Designing a nanobody against a WSC domain-containing protein

The target is a WSC domain-containing protein from the fungal family Psathyrellaceae, and the sequence used may be only one domain of it.

Target sequence: MTIEKCIASCDAAEYKYAGLEFGNCDSVIQEPGAEVEATDCAMTCTGNANQTCGGPSRLNIFDSGRPAPQTVQALEVATGTWNYTGCYTDTAAGRTLSFGINIPGGATVESCTAACTASSAGPFPLSGVENRNECWCGHELGETADLVAHEQCRGVCTADHSQFCGNANRISVYTFTPSAEPPAPVCQSGKVSNFTLVAEYKEPEEGGPTSVNLKVVAVEMASNVVWTILSVCFWPYRC

Starting nanobody: QVQLVESGGGLVQPGRSLRLSCAASGYILSYYYTAWYRQAPGKQRELVASIDYYGTINYADSVKGRFTISRDNGKNTVYLQMNSLKPEDTAVYYCNVGRKLYWGQGTQVTVSS

Backbone model:
């Protein structure tokens, strides 16, 4: 390993930092630690003995000048917004989000939230990115999930080095907020769209004296003269 | 901002009924696990009733047959119908969404003669 090989590899993958430690290249650097004396980073590189490649527990760090990776705080989509909710513990023995989705090439916040939205097992209101490349979805946080410091989820996403995707045993959780509340009931004088009120009956649940949820049964049209099938159309709630 | 608003608590005599409501804004309750918990003075918070995404309902043994959890998706509201109330039901009742995710501020229920 040489400095040039490490820098070229990290730069080609669009990482901000290239680190050399104990003769190895490290591209997944969250934040540089305290600066140390040059003599602490005097270990020779295996591919070029005229170069230094850090030391035991000491990194030579090279900065590409790219912006630092960020936690995606909010992601706006057509139907609403995915908001960062927090960094949670996660383990195979106690999953924080229970539905794993494989994303070829690794997850980003964008691809994971889209996959959780589009999944046939969903829609899921919770998405999470973990271990730099994993996507998880759910309807709840698992019983063993604990909120931890945000800094524990600063693993750079393998598929997008501008953002964080949780960390080992740490999941960055996102919660979906629709852009609008569900539509309020529309009150009309016996009409909704092209349907005319045919009958009224009282909904059993509340027993309210003035509210009627009318279910107009619209059925498959009789394709011959033998039968007519009625189906139920759901209207917006009447007041 | 996501908000949970509990209501319907109060002081009632034994044998009476109350209906608690938990209304949410900013998200769709039917997509989540939702539950009612309670905490009596000096006790740990305990599950009272839950309804999950799939509609599966669970009750604590102490309330089974007396309490009913329900969800009105059109009103984005979860209810707890509490019948045949006992002094032992005296507690602060909390709405919960997503298990570890969101908690309401709680509503006091007091059952005493």
């Amino acid at each position: 390993m040489t400095i040039e090989k490490c820098i070229a590899s990290c730069d080609a993958a669009e990482y901000k930092y290239a680190g050399l430690e104990f003769g190895n290249c490290d591209s997944v650097i969250q934040e540089p630690g305290a600066e140390v004396e040059a003599t602490d980073c005097a270990m020779t590189c295996t591919g070029n003995a005229n170069q230094t490649c850090g030391g035991p527990s000491r990194l030579n760090i090279f900065d590409s000048g790219r912006p630092a990776p960020q936690t995606v705080q909010a992601l706006e989509v057509a139907t609403g917004t995915w908001n960062y909710t927090g960094c949670y513990t996660d383990t195979a023995a106690g999953r924080t989000l229970s539905f794993g989705i494989n994303i070829p090439g690794g997850a980003t916040v964008e691809s994971c939230t889209a996959a959780c939205t589009a999944s046939s097992a969903g829609p899921f209101p919770l998405s999470g990115v973990e271990n730099r490349n994993e996507c998880w979805c759910g309807h709840e946080l698992g019983e063993t999930a604990d909120l931890v410091a945000h800094e524990q989820c600063r693993g750079v996403c393998t598929a997008d080095h501008s953002q964080f995707c949780g960390n080992a045993n740490r999941i960055s959780v996102y919660t979906f907020t629709p852009s609008a509340e569900p539509p309020a009931p529309v009150c009309q004088s016996g009409k909704v769209s092209n349907f005319t009120l045919v009958a009224e009956y009282k909904e059993p649940e509340e027993g309210g004296p003035t509210s009627v949820n009318l279910k107009v049964v619209a059925v498959e049209m009789a394709s011959n003269v033998v039968w007519t099938i009625l189906s139920v159309c759901f209207w917006p709630y009447r007041c | 901002q996501v908000q949970l608003v509990e209501s319907g608590g109060g002081l009632v005599q034994p044998g009476r009924s109350l209906r608690l409501s938990c209304a949410a804004s900013g998200y769709i309750l039917s997509y989540y696990y939702t539950a009612w918990y309670r905490q009596a003075p000096g006790k740990q918070r305990e599950l009272v009733a839950s309804i999950d995404y799939y509609g599966t309902i669970n009750y604590a043994d102490s309330v089974k047959g007396r309490f009913t959890i329900s969800r009105d998706n059109g009103k984005n509201t979860v209810y707890l119908q509490m019948n045949s109330l006992k002094p032992e039901d005296t507690a602060v009742y909390y709405c919960n969404v997503g298990r570890k995710l969101y908690w309401g501020q709680g509503t006091q229920v007091t059952v005493s003669s």

The site combines strand residues of the target (L126 and T175 to P178) with several of its loops: a proline-rich one around P123 and P125, an acidic one from H139 to D146, and another around E205. Numbering is sequential along each chain and follows no antibody scheme. The nanobody, or binder, has 113 residues, so any higher number belongs to the target. All structures and binding effects here are model predictions, and experiments might show otherwise.

Each mutant is made from the best design so far, initially the starting nanobody, and compared with it.

1. Is the pair I28V and Y53Q expected to be affinity-enhancing or affinity-reducing? Prediction: Reducing, so neither is kept. In CDR1, V28 rests against the target's P178 as I28 does, and in CDR2, Q53 lies against the target's H139 as Y53 does. The partners are the same, but both side chains are smaller and may cover those rings less well. Either mutation could be responsible.

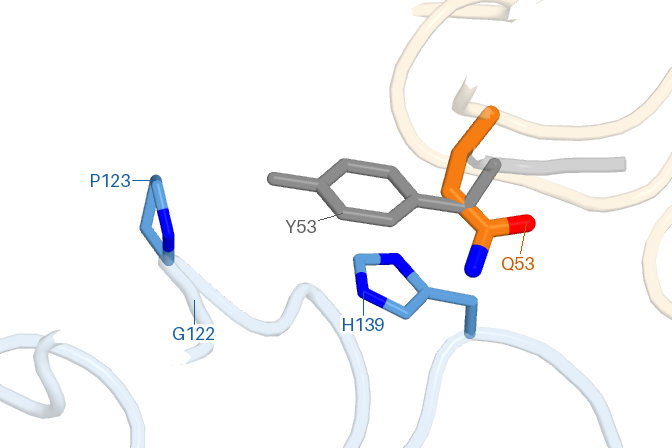
Close-up of Y53Q with the target's G122, P123 and H139, showing the old side chain in gray, the new one in orange and target residues in blue. In every panel, a dashed line is a polar contact in that particular model; a bond that most other predictions lack is treated as absent in the text.

2. Are Y27E and Y33H, together in CDR1, harmful or helpful to the complex? Prediction: Harmful, and both are dropped. Y27 grazes the target's F176 and P178, while E27 only skims T175 to T177. H33 keeps the tyrosine's main-chain hydrogen bond with the target's H139 and its contact with E140. The binder shifts, easing a like-charge encounter between its D72 and the target's E205, but its R99 stops packing against E143. An extra negative charge may suit this acidic site poorly, though this mutant cannot separate the two mutations.

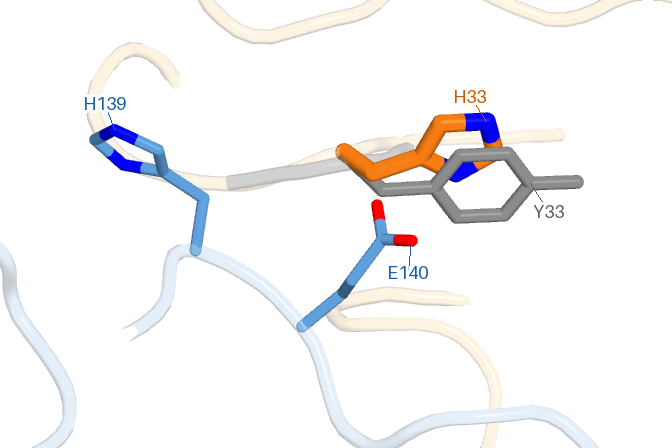
Close-up of Y33H with the target's H139 and E140.

3. In terms of binding, is Y31L an improvement or a regression? Prediction: An improvement, and it becomes the best design so far. In CDR1, Y31 lies against the target's P123 and P125, and its backbone hydrogen-bonds to H139. Leucine gives up P123 and keeps the rest. The contacts alone do not explain the gain, but a compact, nonpolar side chain may fit more comfortably against P125.

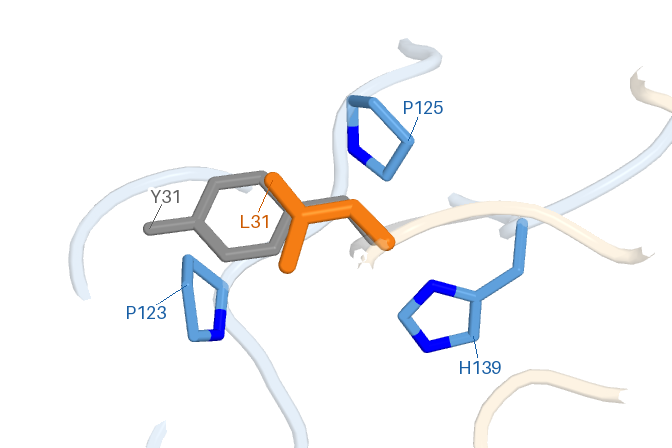
Close-up of Y31L with the target's P123, P125 and H139.

4. Should G26Y with Y32W, both in CDR1, raise or lower affinity? Prediction: Neither, so they are not kept. Where G26 only brushes the target's F176 to P178, Y26 settles against T177 and A180. W32 retains the tyrosine's contacts with P125 and L126 and reaches T175 too. The binder's L31 now meets P123 and its Y102 hydrogen-bonds to T175, but its I28 leaves P178. These gains and losses may cancel.

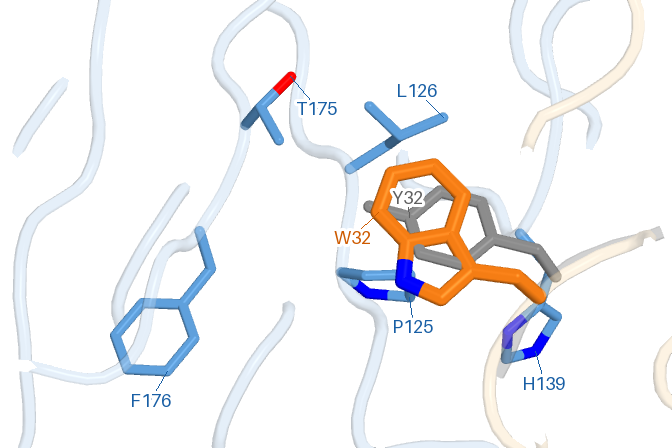
Close-up of Y32W with the target's P125, L126, H139, T175 and F176.

5. Does K100R, in CDR3, harm or help the complex? Prediction: Neither; it is roughly neutral, and K100 stays. Both side chains lie along the target's L141, E143 and A145, hydrogen-bond to the backbone of E143 and A145, and form a salt bridge with D146. Either long, positive residue seems able to satisfy this acidic loop.

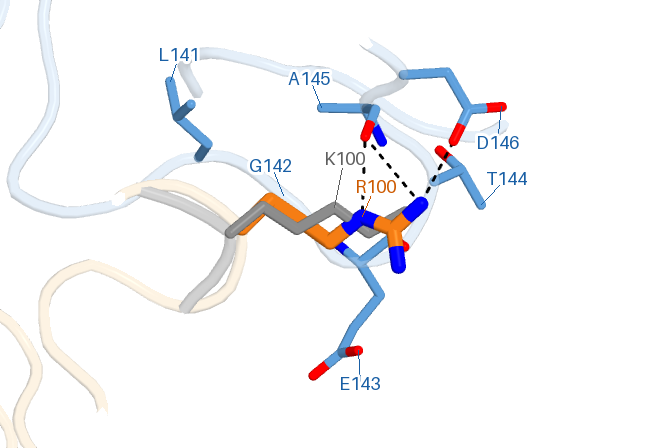
Close-up of K100R with the target's L141 to D146.

6. Does Y33H alone bind better or worse than the best design so far? Prediction: Neither; it performs on par and is not adopted. Histidine preserves the backbone pairing with the target's H139 and the contact with E140, and the pairing needs no particular side chain. This points to Y27E as the likelier problem in mutant 2, although that mutant lacked Y31L.

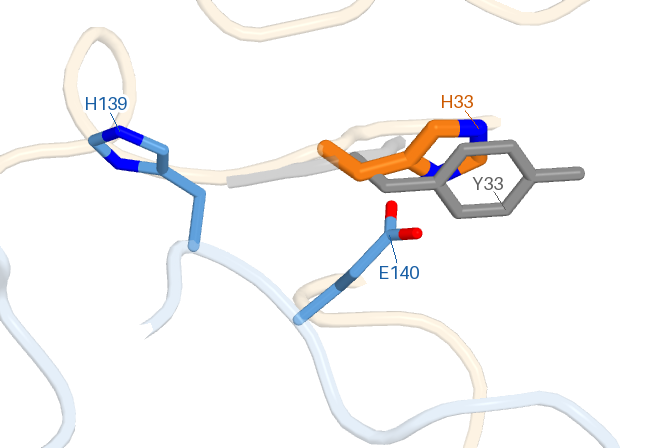
Close-up of Y33H with the target's H139 and E140.

7. Is Y32Q expected to enhance or reduce affinity? Prediction: To reduce it greatly, so Y32 stays. The tyrosine sits against the target's P125 and L126, whereas with glutamine the binder cannot be placed reliably on the target at all. That hydrophobic patch probably needs a broad ring, which a flexible, polar amide cannot replace.

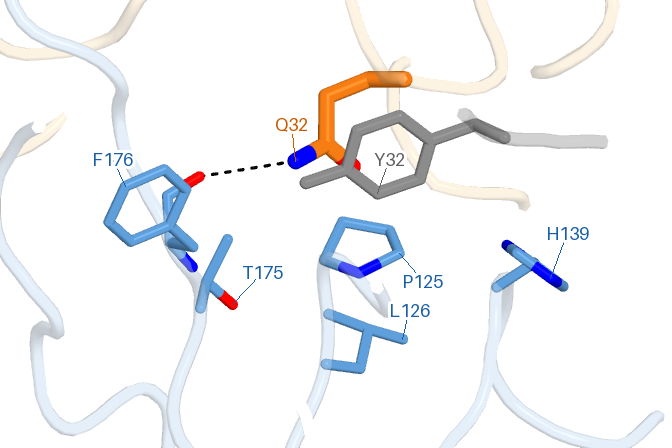
Close-up of Y32Q with the target's P125, L126, H139, T175 and F176.

8. Is G26Q harmful or helpful to the complex? Prediction: Harmful, and it is discarded. Glutamine makes a firmer contact with the target's T177 than glycine does, but the binder moves. Its Y27 gains E181, L31 gains P178, and Y32 hydrogen-bonds to the backbone of P125. Meanwhile its I28 loses P178, L31 loses the hydrogen bond to H139, and framework R19 loses a salt bridge with E205. The new contacts apparently do not repay those losses.

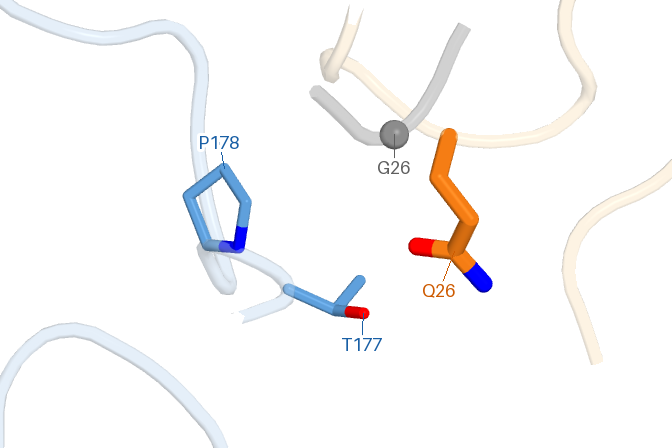
Close-up of G26Q with the target's T177 and P178.

9. For binding, is G98L a step forward or back? Prediction: A large step back, so glycine stays. G98, in CDR3, makes a main-chain hydrogen bond with the target's L141, and the leucine mutant has no dependable bound arrangement. The backbones probably approach too closely to admit a bulky side chain, or the loop may need a conformation that glycine adopts most easily.

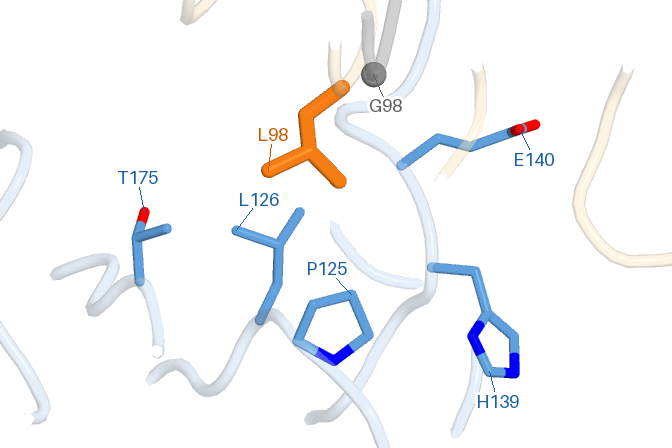
Close-up of G98L with the target's P125, L126, H139, E140 and T175.

10. Is G55Y, in CDR2, likely to be affinity-enhancing or affinity-reducing? Prediction: Neither, and it is not kept. G55 makes only glancing contact with the target's E206, and tyrosine finds no lasting partner. The position appears too peripheral for the added ring to matter.

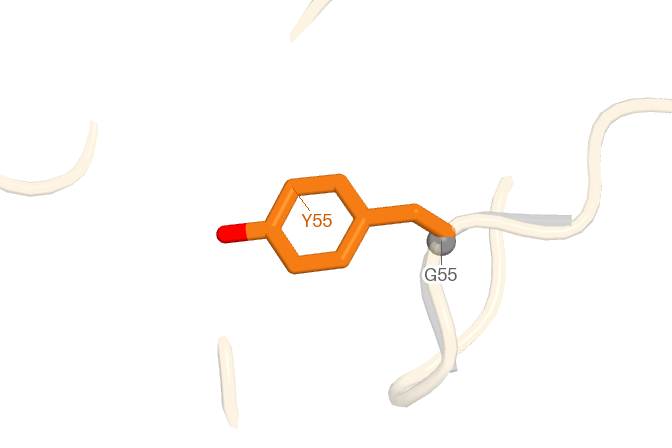
Close-up of G55Y, with the old binder laid onto the new pose and no target residue near enough to be drawn.

11. Does Y27N help or harm the complex? Prediction: It harms it, so Y27 stays. In the best design so far, Y27 has no persistent contact with the target, and N27 merely brushes P178. The losses lie elsewhere: the binder's Y33 no longer pairs with the backbone of H139, and its R19 and S70 release E205. The tyrosine may help shape CDR1, which would also fit the result with Y27E.

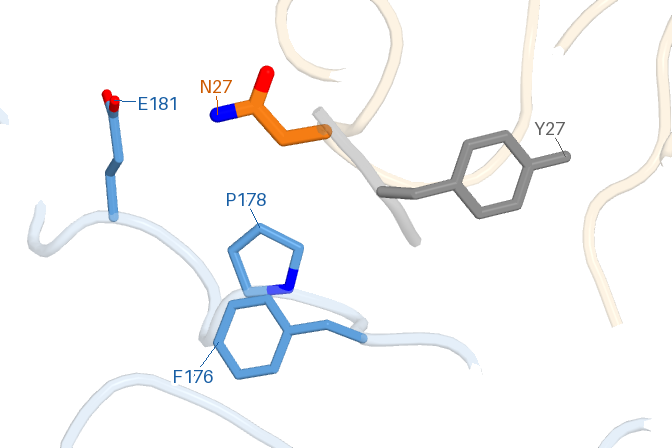
Close-up of Y27N with the target's F176, P178 and E181.

12. In terms of binding, is Y32F with Y33N an improvement or a regression? Prediction: An improvement, and both are carried forward. F32 covers the target's P125 and L126 as tyrosine does, without the hydroxyl. N33 keeps the backbone pairing with H139 and the contact with E140, while also resting against H139 and hydrogen-bonding to E140. A less polar ring on the hydrophobic patch and an amide donor beside the glutamate are both plausible gains, but neither is tested alone.

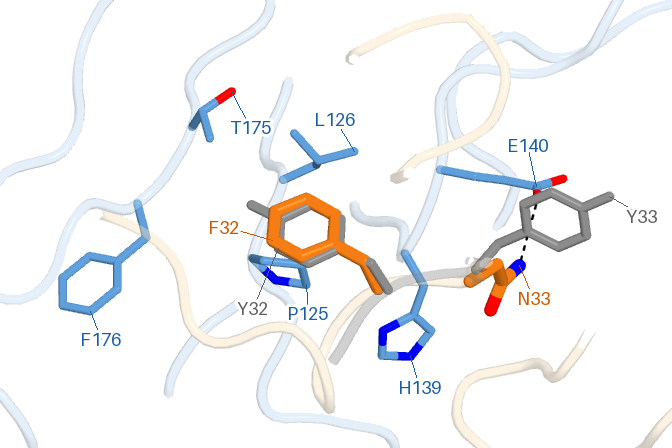
Close-up of Y32F and Y33N with the target's P125, L126, H139, E140, T175 and F176.

13. Is Y102Q, in CDR3, expected to be affinity-enhancing or affinity-reducing? Prediction: Enhancing, and it joins the best design so far. Y102 only grazes the target's T175, and Q102 has no regular partner. Nearby, however, the binder's K100 gains a main-chain hydrogen bond with L141 and contact with A145. The benefit seems indirect: removing the ring may let CDR3 settle against the acidic loop.

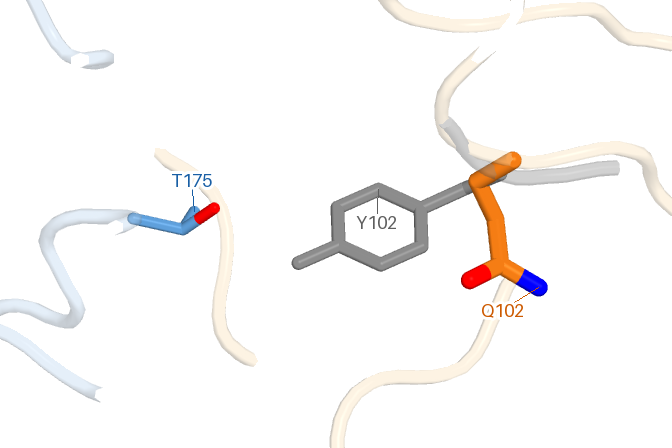
Close-up of Y102Q with the target's T175.

14. Is L31R harmful or helpful to the complex? Prediction: Harmful, so leucine stays. Arginine retains the contact with the target's P125 and the backbone hydrogen bond to H139, and extends to P123, but the binder's K100 loses its backbone pairing with L141. Tyrosine also reaches P123 and also trails leucine, suggesting that a compact, nonpolar residue matters more here than reach.

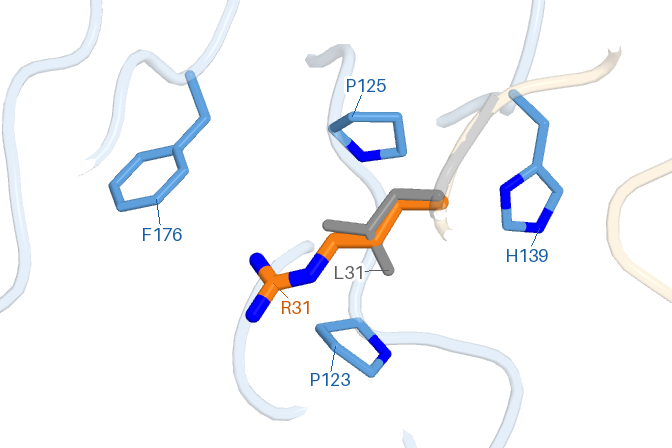
Close-up of L31R with the target's P123, P125, H139 and F176.

The best design overall is mutant 13, which carries Y31L, Y32F, Y33N and Y102Q. It is predicted to bind far better than the starting nanobody, and its interface is modelled with confidence.

Final nanobody: QVQLVESGGGLVQPGRSLRLSCAASGYILSLFNTAWYRQAPGKQRELVASIDYYGTINYADSVKGRFTISRDNGKNTVYLQMNSLKPEDTAVYYCNVGRKLQWGQGTQVTVSS

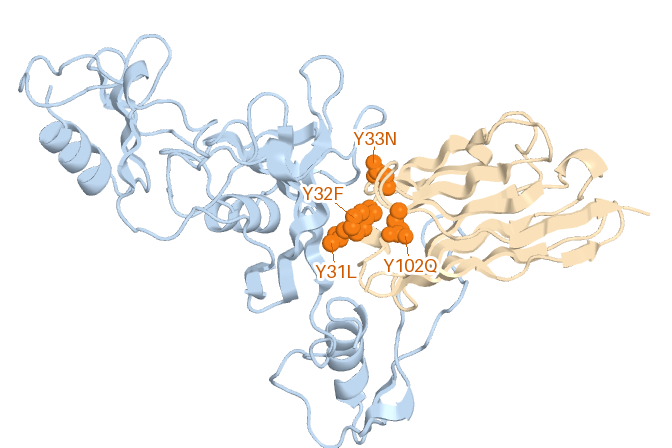
The whole final complex, with the target in pale blue, the binder in pale orange and the side chains that differ from the start as orange spheres.

What does this target want from a binder? On its P125 and L126 patch, the predictions favor a compact hydrophobic residue at binder position 31 and an aromatic ring at 32, with the binder's L101 also against L126. Along its H139 to D146 loop, they favor backbone pairing from binder positions 33, 98 and 100, with glycine at 98 and lysine or arginine at 100 facing D146. In the final model the binder's N33 and R99 both engage E140, and its framework residues R19 and S70 to N73 meet the target's K202, E205 and E206, though R99 and the framework are never varied.

At the edges, the predictions favor keeping the binder's Y27, retaining I28 and Y53 over the smaller pair tried, and using glutamine over tyrosine at 102. They argue most strongly against bulk at 98 and glutamine at 32, and also against arginine at 31, asparagine or probably glutamate at 27, and glutamine at 26. Extra contacts are not expected to help when they cost the binder its backbone hydrogen bonds with the target's H139 and L141.